# Reading a minibinder's interface with a polymer-forming protein

The target is a polymer-forming protein from Actinomycetes, or possibly one domain of it. Its binding site combines hydrophobic side chains on strands with loops rich in aromatic and acidic residues.

Target sequence: MRITAGQADELLTRAWFDGYTSEVEMYEGLVTVDEFDVEARAEEQGDTEMVLFGGGLTVRGTLDLSEEVHSIYAVRGPLRARRLILGDALLVVDGTVEIDEWIFGGETEGVFEVGGRQIESDTGHDAMLADLQAPVIVMFDRGRREFVLRENGEPREIKQLAARVLDDLDPDIRAEFLISARLRELLLAGQPIFR

Starting minibinder, 90 residues long: MIEISLDEGFLYVIIEVEDENGLIYTYIFIFDVEKGRLVSLKKTHPKINSEEAKRKLRVAKQVVLFKVRKEYPEAKAAVKKYFKEMFKKL

Structure prediction before any mutation:
Amino acid sequence: MRITAGQADELLTRAWFDGYTSEVEMYEGLVTVDEFDVEARAEEQGDTEMVLFGGGLTVRGTLDLSEEVHSIYAVRGPLRARRLILGDALLVVDGTVEIDEWIFGGETEGVFEVGGRQIESDTGHDAMLADLQAPVIVMFDRGRREFVLRENGEPREIKQLAARVLDDLDPDIRAEFLISARLRELLLAGQPIFR
Amino acid sequence: MIEISLDEGFLYVIIEVEDENGLIYTYIFIFDVEKGRLVSLKKTHPKINSEEAKRKLRVAKQVVLFKVRKEYPEAKAAVKKYFKEMFKKL
Repeated sequence: MRITAGQADELLTRAWFDGYTSEVEMYEGLVTVDEFDVEARAEEQGDTEMVLFGGGLTVRGTLDLSEEVHSIYAVRGPLRARRLILGDALLVVDGTVEIDEWIFGGETEGVFEVGGRQIESDTGHDAMLADLQAPVIVMFDRGRREFVLRENGEPREIKQLAARVLDDLDPDIRAEFLISARLRELLLAGQPIFR
Repeated sequence: MIEISLDEGFLYVIIEVEDENGLIYTYIFIFDVEKGRLVSLKKTHPKINSEEAKRKLRVAKQVVLFKVRKEYPEAKAAVKKYFKEMFKKL
């Protein structure tokens, strides 16, 4: 159903959509889907400026925020997915995020916020872990231009990546964007990325 | 507030965000669509000191990119390139 941006702000604990978005497509109850791909949705249903999941969102497989589609996705309540791929869409969660396998975010244009905190920025602290749970987190930090790596809540360093991440790279030149594609490929293939 | 218009090969984008104290940050972008680059940026304040204003500006960025992709696709590359650089520091 359609609601105003002001109504969306009232439903969320944040007051920042009114005056910027024109219409919001809202789902009142828990939405459960097998797969959710932002680009595929835009192709099938047309471009949507903002979507609000008012009772939470569960994706049994992959939540893929895709590239080139700059829609806004807001979740009021729990977000669950098996896998999360960050992209160019904005994802704002007013609730908890539980990912069964991994979160991957390369150098994309979207923003991922949980509990009012931008996850892919240099703010990794205990409060972020309280609202966000995933066994593997691989995200590009735009300010530092390096990957932030976590395994089971623990920070990891580039040197702790498995050799298979680095196998096909020039040992004299290691570009973060080449590593990004390799990490995404291995994660999608279900392959270990840490030693 | 967001206003977008295209006139004779130039895309005009106006963004206004208001912080928690009522201070208004205004950005006026002019993009040369053919050359694929920003040719003018005017702002009322050189720096944003409010987290609320920064969040609103990130939302406004998403809406501008959404609208440009849909309504002004010839300008998408210019806007995307500049916003990528601008917003990595916010």

The binder's first helix supplies most of the interface. Its residues R55, K56, V59 and A60 lie against the target's aromatic loop, which carries W16, F17 and Y20. Binder Q62 reaches target I72 and L90, while binder F66, K67 and R69 meet the acidic loop at target D47 to E49. The binder's first two strands also touch the aromatic loop, and its second helix faces target E68 and E109.

Every structure and outcome here comes from computation, with nothing measured in an assay. Each design mutates the parent sequence, meaning the best one so far, and is compared with it.

## The acidic loops and their neighbors

With K67S, the binder is predicted to fall far short of the parent sequence. K67, on the first helix, forms a salt bridge with target E49, and serine has neither the charge nor the reach to copy it. Losing that pairing may be the cause, but the variant cannot be placed reliably on the target. K67 stays.

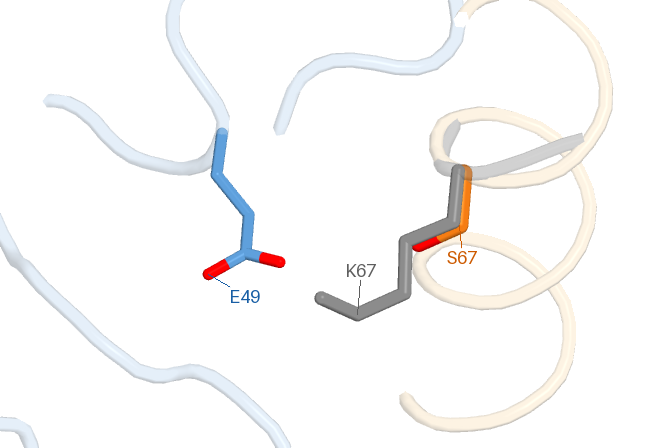
K67S beside target E49, overlaid on the parent's pose, with the old side chain in gray, the new one in orange and the target in blue. In every panel, a dashed line is a polar contact in that particular model; the discussion ignores those that don't recur across predictions.

Owing to V63K and K88Q together, the modeled complex weakens sharply. Binder V63 only grazes target Y20, T21, E49 and I72, while K88, on the second helix, sits near the like charge of target R145. Glutamine should ease that repulsion, so a lysine crowded into partly hydrophobic surroundings is the likelier problem. With no trustworthy pose and neither mutation tested alone, that remains a guess. Both are dropped.

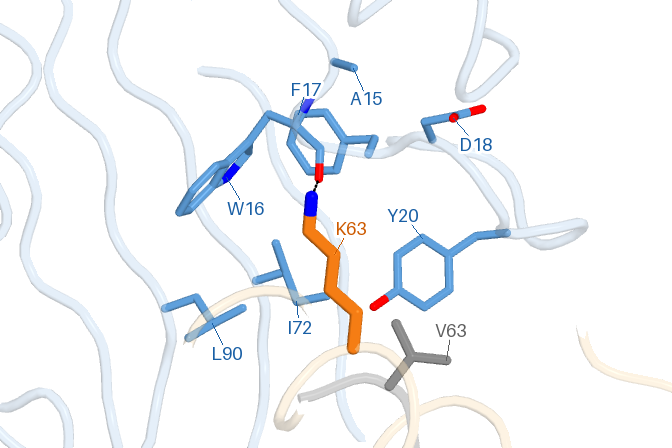
V63K among target residues including F17, Y20, I72 and L90.

As for F66R with K70R, this design is expected to bind far more loosely. In the parent sequence, the F66 ring rests against target D47, T48 and E49, and K70 hardly reaches D47. Arginines look like natural partners for an acidic loop, yet no dependable pose emerges. The ring's packing may matter more than added charge, and the pair is discarded.

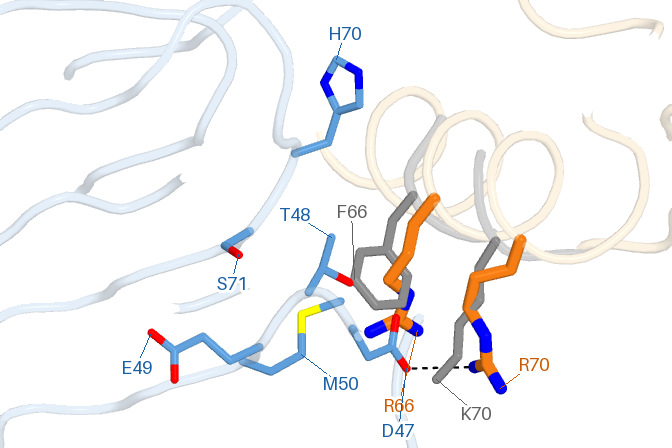
F66R and K70R beside target D47, T48, E49 and H70.

The modeled complex suggests that K76D loosens binding. K76, on the second helix, makes a salt bridge with target E68, whereas aspartate finds no lasting partner and is probably repelled. Nearby, binder R69 gives up its bridge to target D47 and leans on target E68, and binder K84 replaces K80 in packing against target E109. The parent sequence stands.

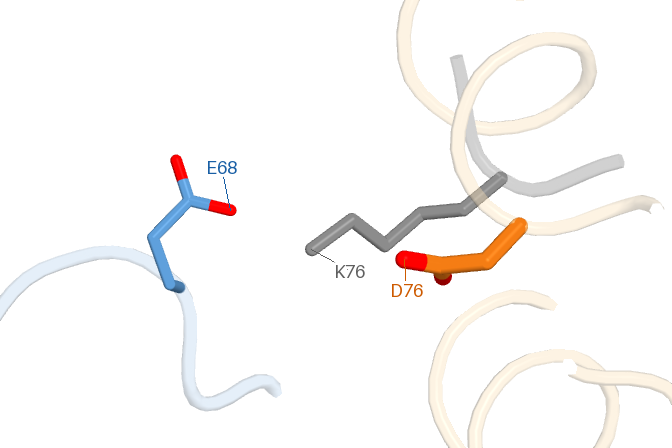
K76D next to target E68.

## The target's strands and the middle of the site

Predicted affinity after Q62H is greatly reduced. Binder Q62 hydrogen-bonds to the backbone of target H70 and D88 while nestling against target H70, I72 and L90. Histidine keeps some of this but loses the H70 hydrogen bond and the I72 contact, and binder K56 comes away from target W16. A rigid ring seems unable to match glutamine's flexible amide, so Q62 remains.

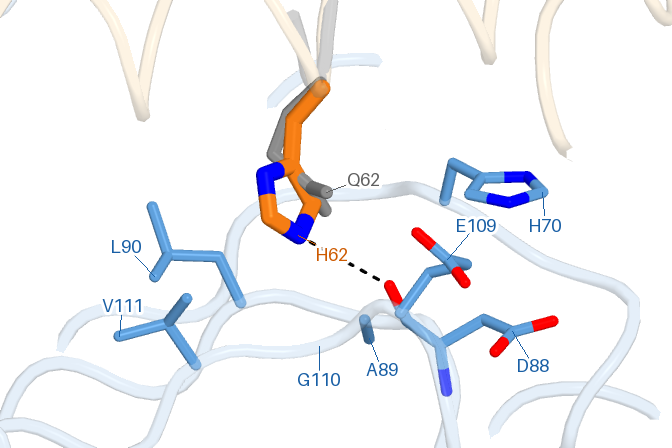
Q62H surrounded by target H70, D88, L90 and V111.

Carrying R58K, the binder underperforms the parent sequence by a wide margin in the prediction. R58, on the first helix, only brushes target V111, E113 and Q118. Lysine packs against V111, pairs with E113 and hydrogen-bonds to Q118, all of which looks favorable. Binder M1 does lose its backbone hydrogen bond to target G19, but the local contacts do not explain the result. Arginine is retained.

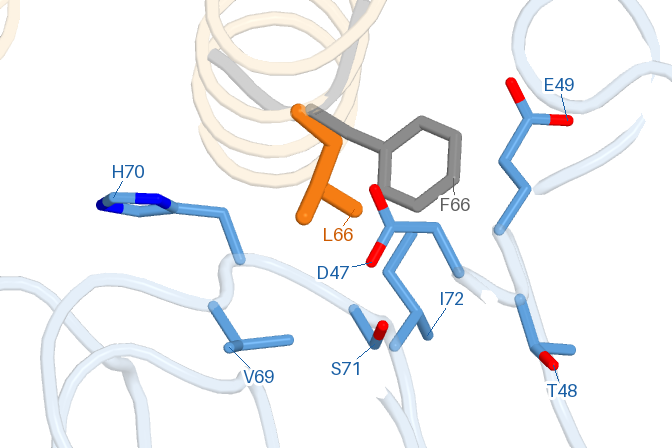
R58K facing target V111, E113 and Q118.

R55M strengthens the computed complex. Binder R55 lies against target W16 and hydrogen-bonds to the backbone of target G116, while methionine keeps only the tryptophan contact. Elsewhere, binder V63 settles against target E49 and binder K80 gains a bridge to target D88, though binder V59 leaves target Y20. A flexible, nonpolar side chain plausibly suits the indole ring without the cost of shielding a charge from water. M55 joins the parent sequence.

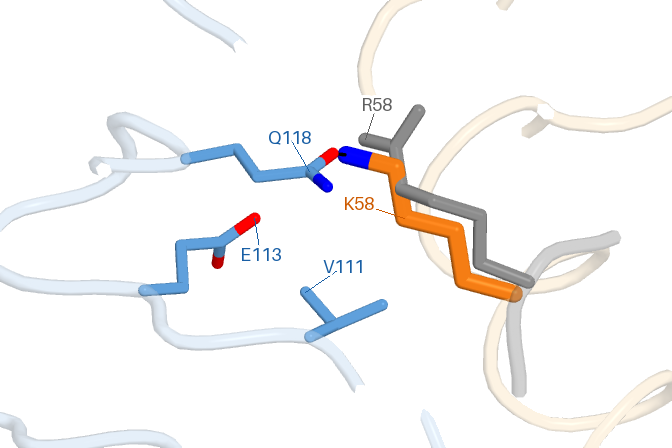
R55M with target W16, V111, E113 and G116.

## Around the target's H70 loop

Given E18D and K76Y, the binder is predicted to hold the target more tightly. Binder position 18, on the second strand, only skims target Y20 with either side chain. At binder position 76, lysine's salt bridge and backbone hydrogen bond to target E68 give way to a tyrosine that hydrogen-bonds to target E68 and H70 and lies against H70. Binder Q62 stops packing on that histidine, as does binder K80 on target E109. Tyrosine offers the more visible explanation, but the gain belongs to the pair, and both are carried forward.

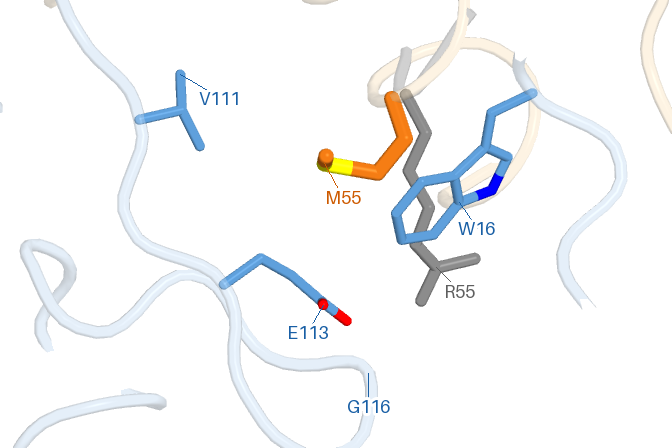
R55M shown near target W16 and V111.



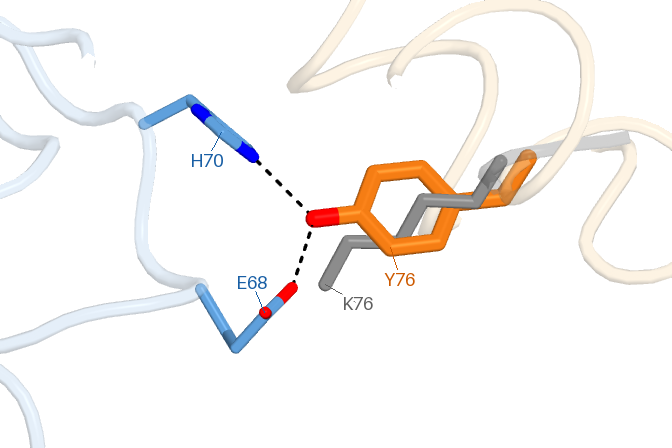
K76Y beside target E68 and H70.

Modeling suggests that Q62N with K67N loosens binding considerably. The shorter N62 still touches target H70, I72 and L90 and bonds to the D88 backbone, but misses the H70 backbone. Binder K67, by now only glancing off target S22 and E49, becomes an asparagine that touches target Y20 and hydrogen-bonds to S22. The whole binder shifts, taking its E16 and V17 off target Y20 and its K56 off target W16. The new contacts apparently fail to compensate, and neither mutation is kept.

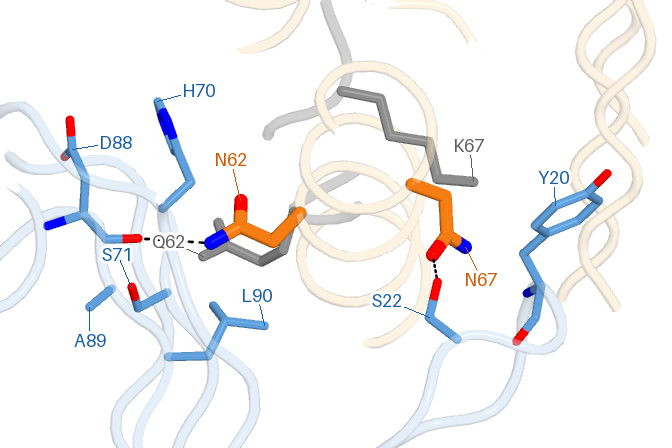
Q62N and K67N with target Y20, S22, H70, D88 and L90.

After R69A, computed affinity drops steeply. Binder R69 bridges to target D47, rests against target E68 and hydrogen-bonds to the E68 backbone. Alanine maintains no contact, which suggests that this position needs a long side chain able to donate a hydrogen bond. The parent sequence is unchanged.

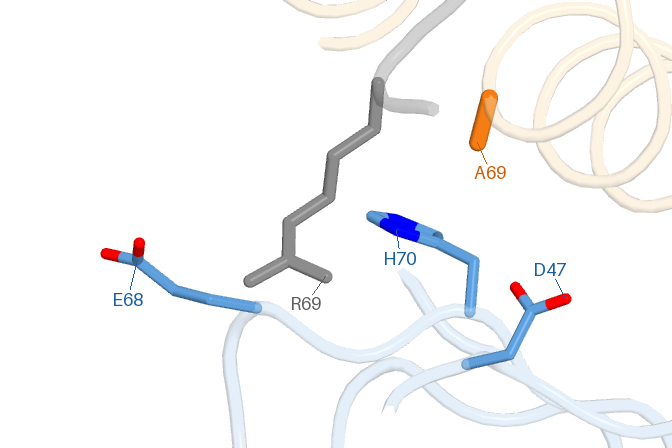
R69A near target D47, E68 and H70.

## Along the binder's helices

With M55R and V59A, the design is predicted to trail far behind the parent sequence. The restored arginine touches target W16 and pairs with target E113, but also presses against the positively charged target R14. Binder V59 packs against target F17, whereas alanine touches target W16 instead. The earlier comparison at position 55 already favors methionine, and the lost F17 packing may add to the cost. Both mutations are set aside.

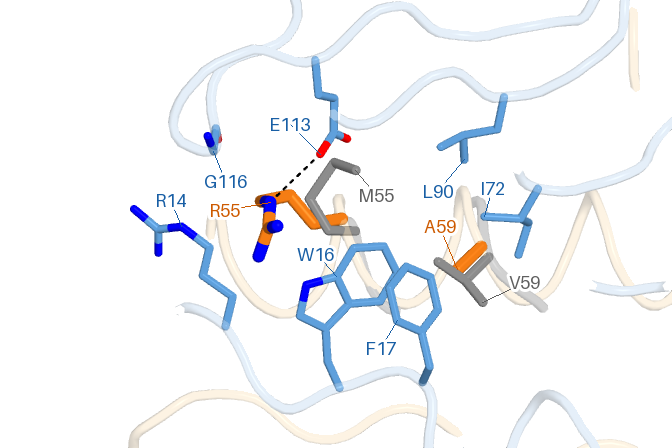
M55R and V59A among target R14, W16, F17 and E113.

Owing to K61L and Q62V, the modeled complex weakens. Binder K61 hydrogen-bonds to the backbone of target E109, while leucine finds no stable contact. V62 touches target H70 and L90, but its side chain cannot make glutamine's hydrogen bonds. Extra packing elsewhere, including binder F66 against target H70, seems too little to replace these polar anchors. K61 and Q62 stay.

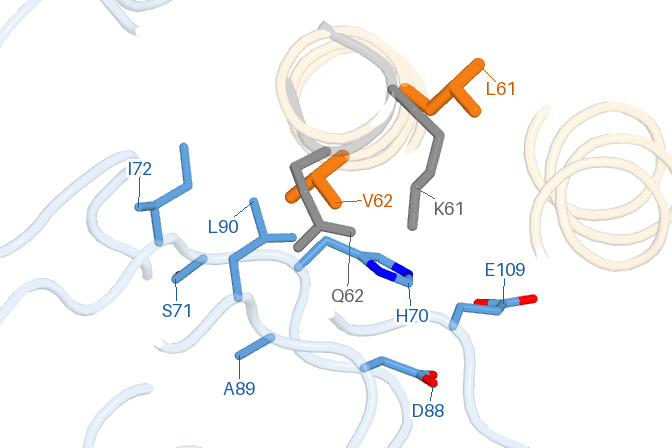
K61L and Q62V beside target H70, D88, L90 and E109.

As for K80R, the binder is expected to bind more tightly. K80, on the second helix, already forms salt bridges with target E68 and D88. Arginine preserves them, adds one with target E109, and packs against E68 and E109. Its broad guanidinium group probably spans this acidic cluster better, even though binder Y76 loses its hydrogen bond to E68. R80 enters the parent sequence.

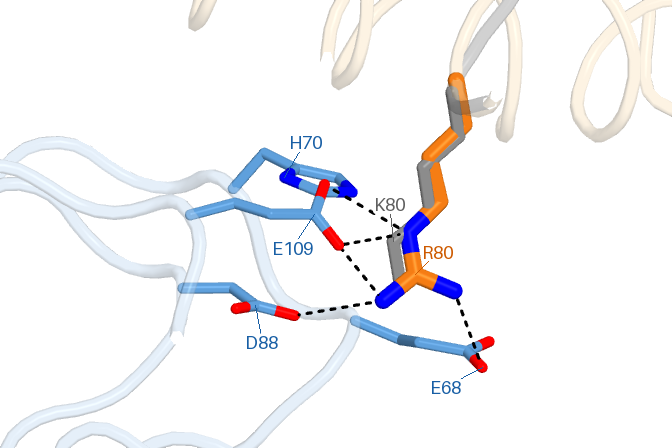
K80R among target E68, H70, D88 and E109.

## The target's Y20 loop and its acidic neighbors

The prediction for K56Y with A60S is much looser binding. Binder K56 lies along target W16 and Y20, and binder A60 sits against Y20. A bulky tyrosine may crowd those rings, and serine may put a hydroxyl where a methyl fits better. The variant's placement is too uncertain to tell, and neither change is adopted.

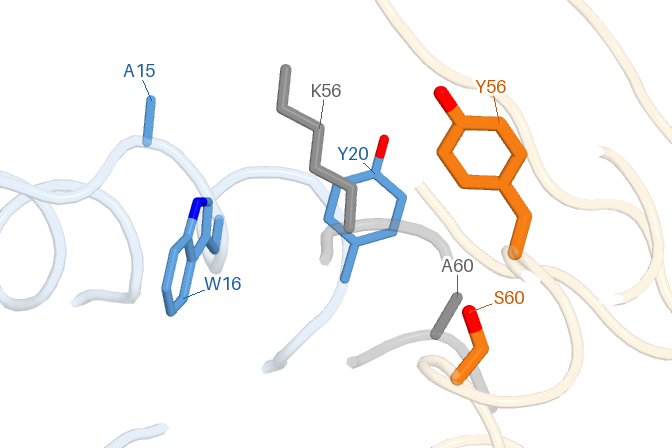
K56Y and A60S overlaid on the parent's pose, beside target A15, W16 and Y20.

Predicted affinity after K67R and R69K is improved. Where binder K67 makes only marginal contact, arginine forms a salt bridge with target E49 and hydrogen-bonds to the backbone of target Y20. In this parent sequence, binder R69 holds only the backbone of target E68, and lysine preserves that bond. Binder R58 also gains packing against target Q118. The new links from R67 are a plausible cause, though neither mutation is tested alone. Both are kept.

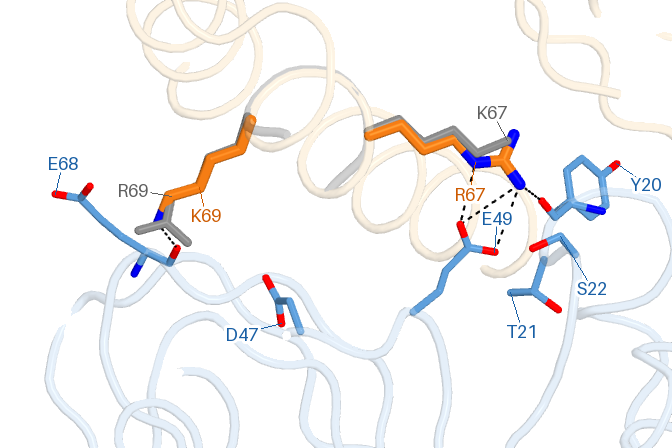
K67R and R69K with target Y20, D47, E49 and E68.

## What this target wants from a binder

The best design overall carries E18D, R55M, K67R, R69K, K76Y and K80R. It is predicted to bind far better than the starting minibinder, and its interface is modeled with confidence.

Final sequence: MIEISLDEGFLYVIIEVDDENGLIYTYIFIFDVEKGRLVSLKKTHPKINSEEAKMKLRVAKQVVLFRVKKEYPEAYAAVRKYFKEMFKKL

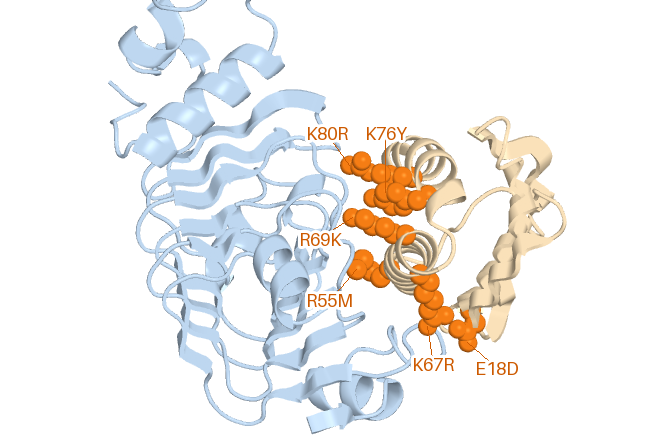
The whole final complex, with the target in pale blue, the binder in pale orange and the side chains that differ from the start as orange spheres.

The predictions favor a helix anchored by glutamine at binder position 62, which bonds to the backbone of target H70, S71 and D88 while resting on I72 and L90. Every design replacing it fares worse, although only histidine is tested alone. Against the target's aromatic loop, they favor packing from binder M55, K56, V59 and A60, backed by the binder's strands at target G19 and Y20.

Around the target's acidic residues, the predictions favor long, positive side chains: arginine at binder positions 67 and 80, and lysine or arginine at 69, with K61 holding the target's E109 backbone. Rings belong here too, with binder F66 against the target's D47 to E49 loop and binder Y76 against target H70.

The computed results argue against an acid at binder position 76, short side chains at 67 or 69, and lysine at 58. Less certainly, because the mutations come in pairs, they discourage replacing binder F66, putting a charge at 63 or adding bulk at 56. Even on this acidic target, positive charge appears to help only where the side chain's shape also fits.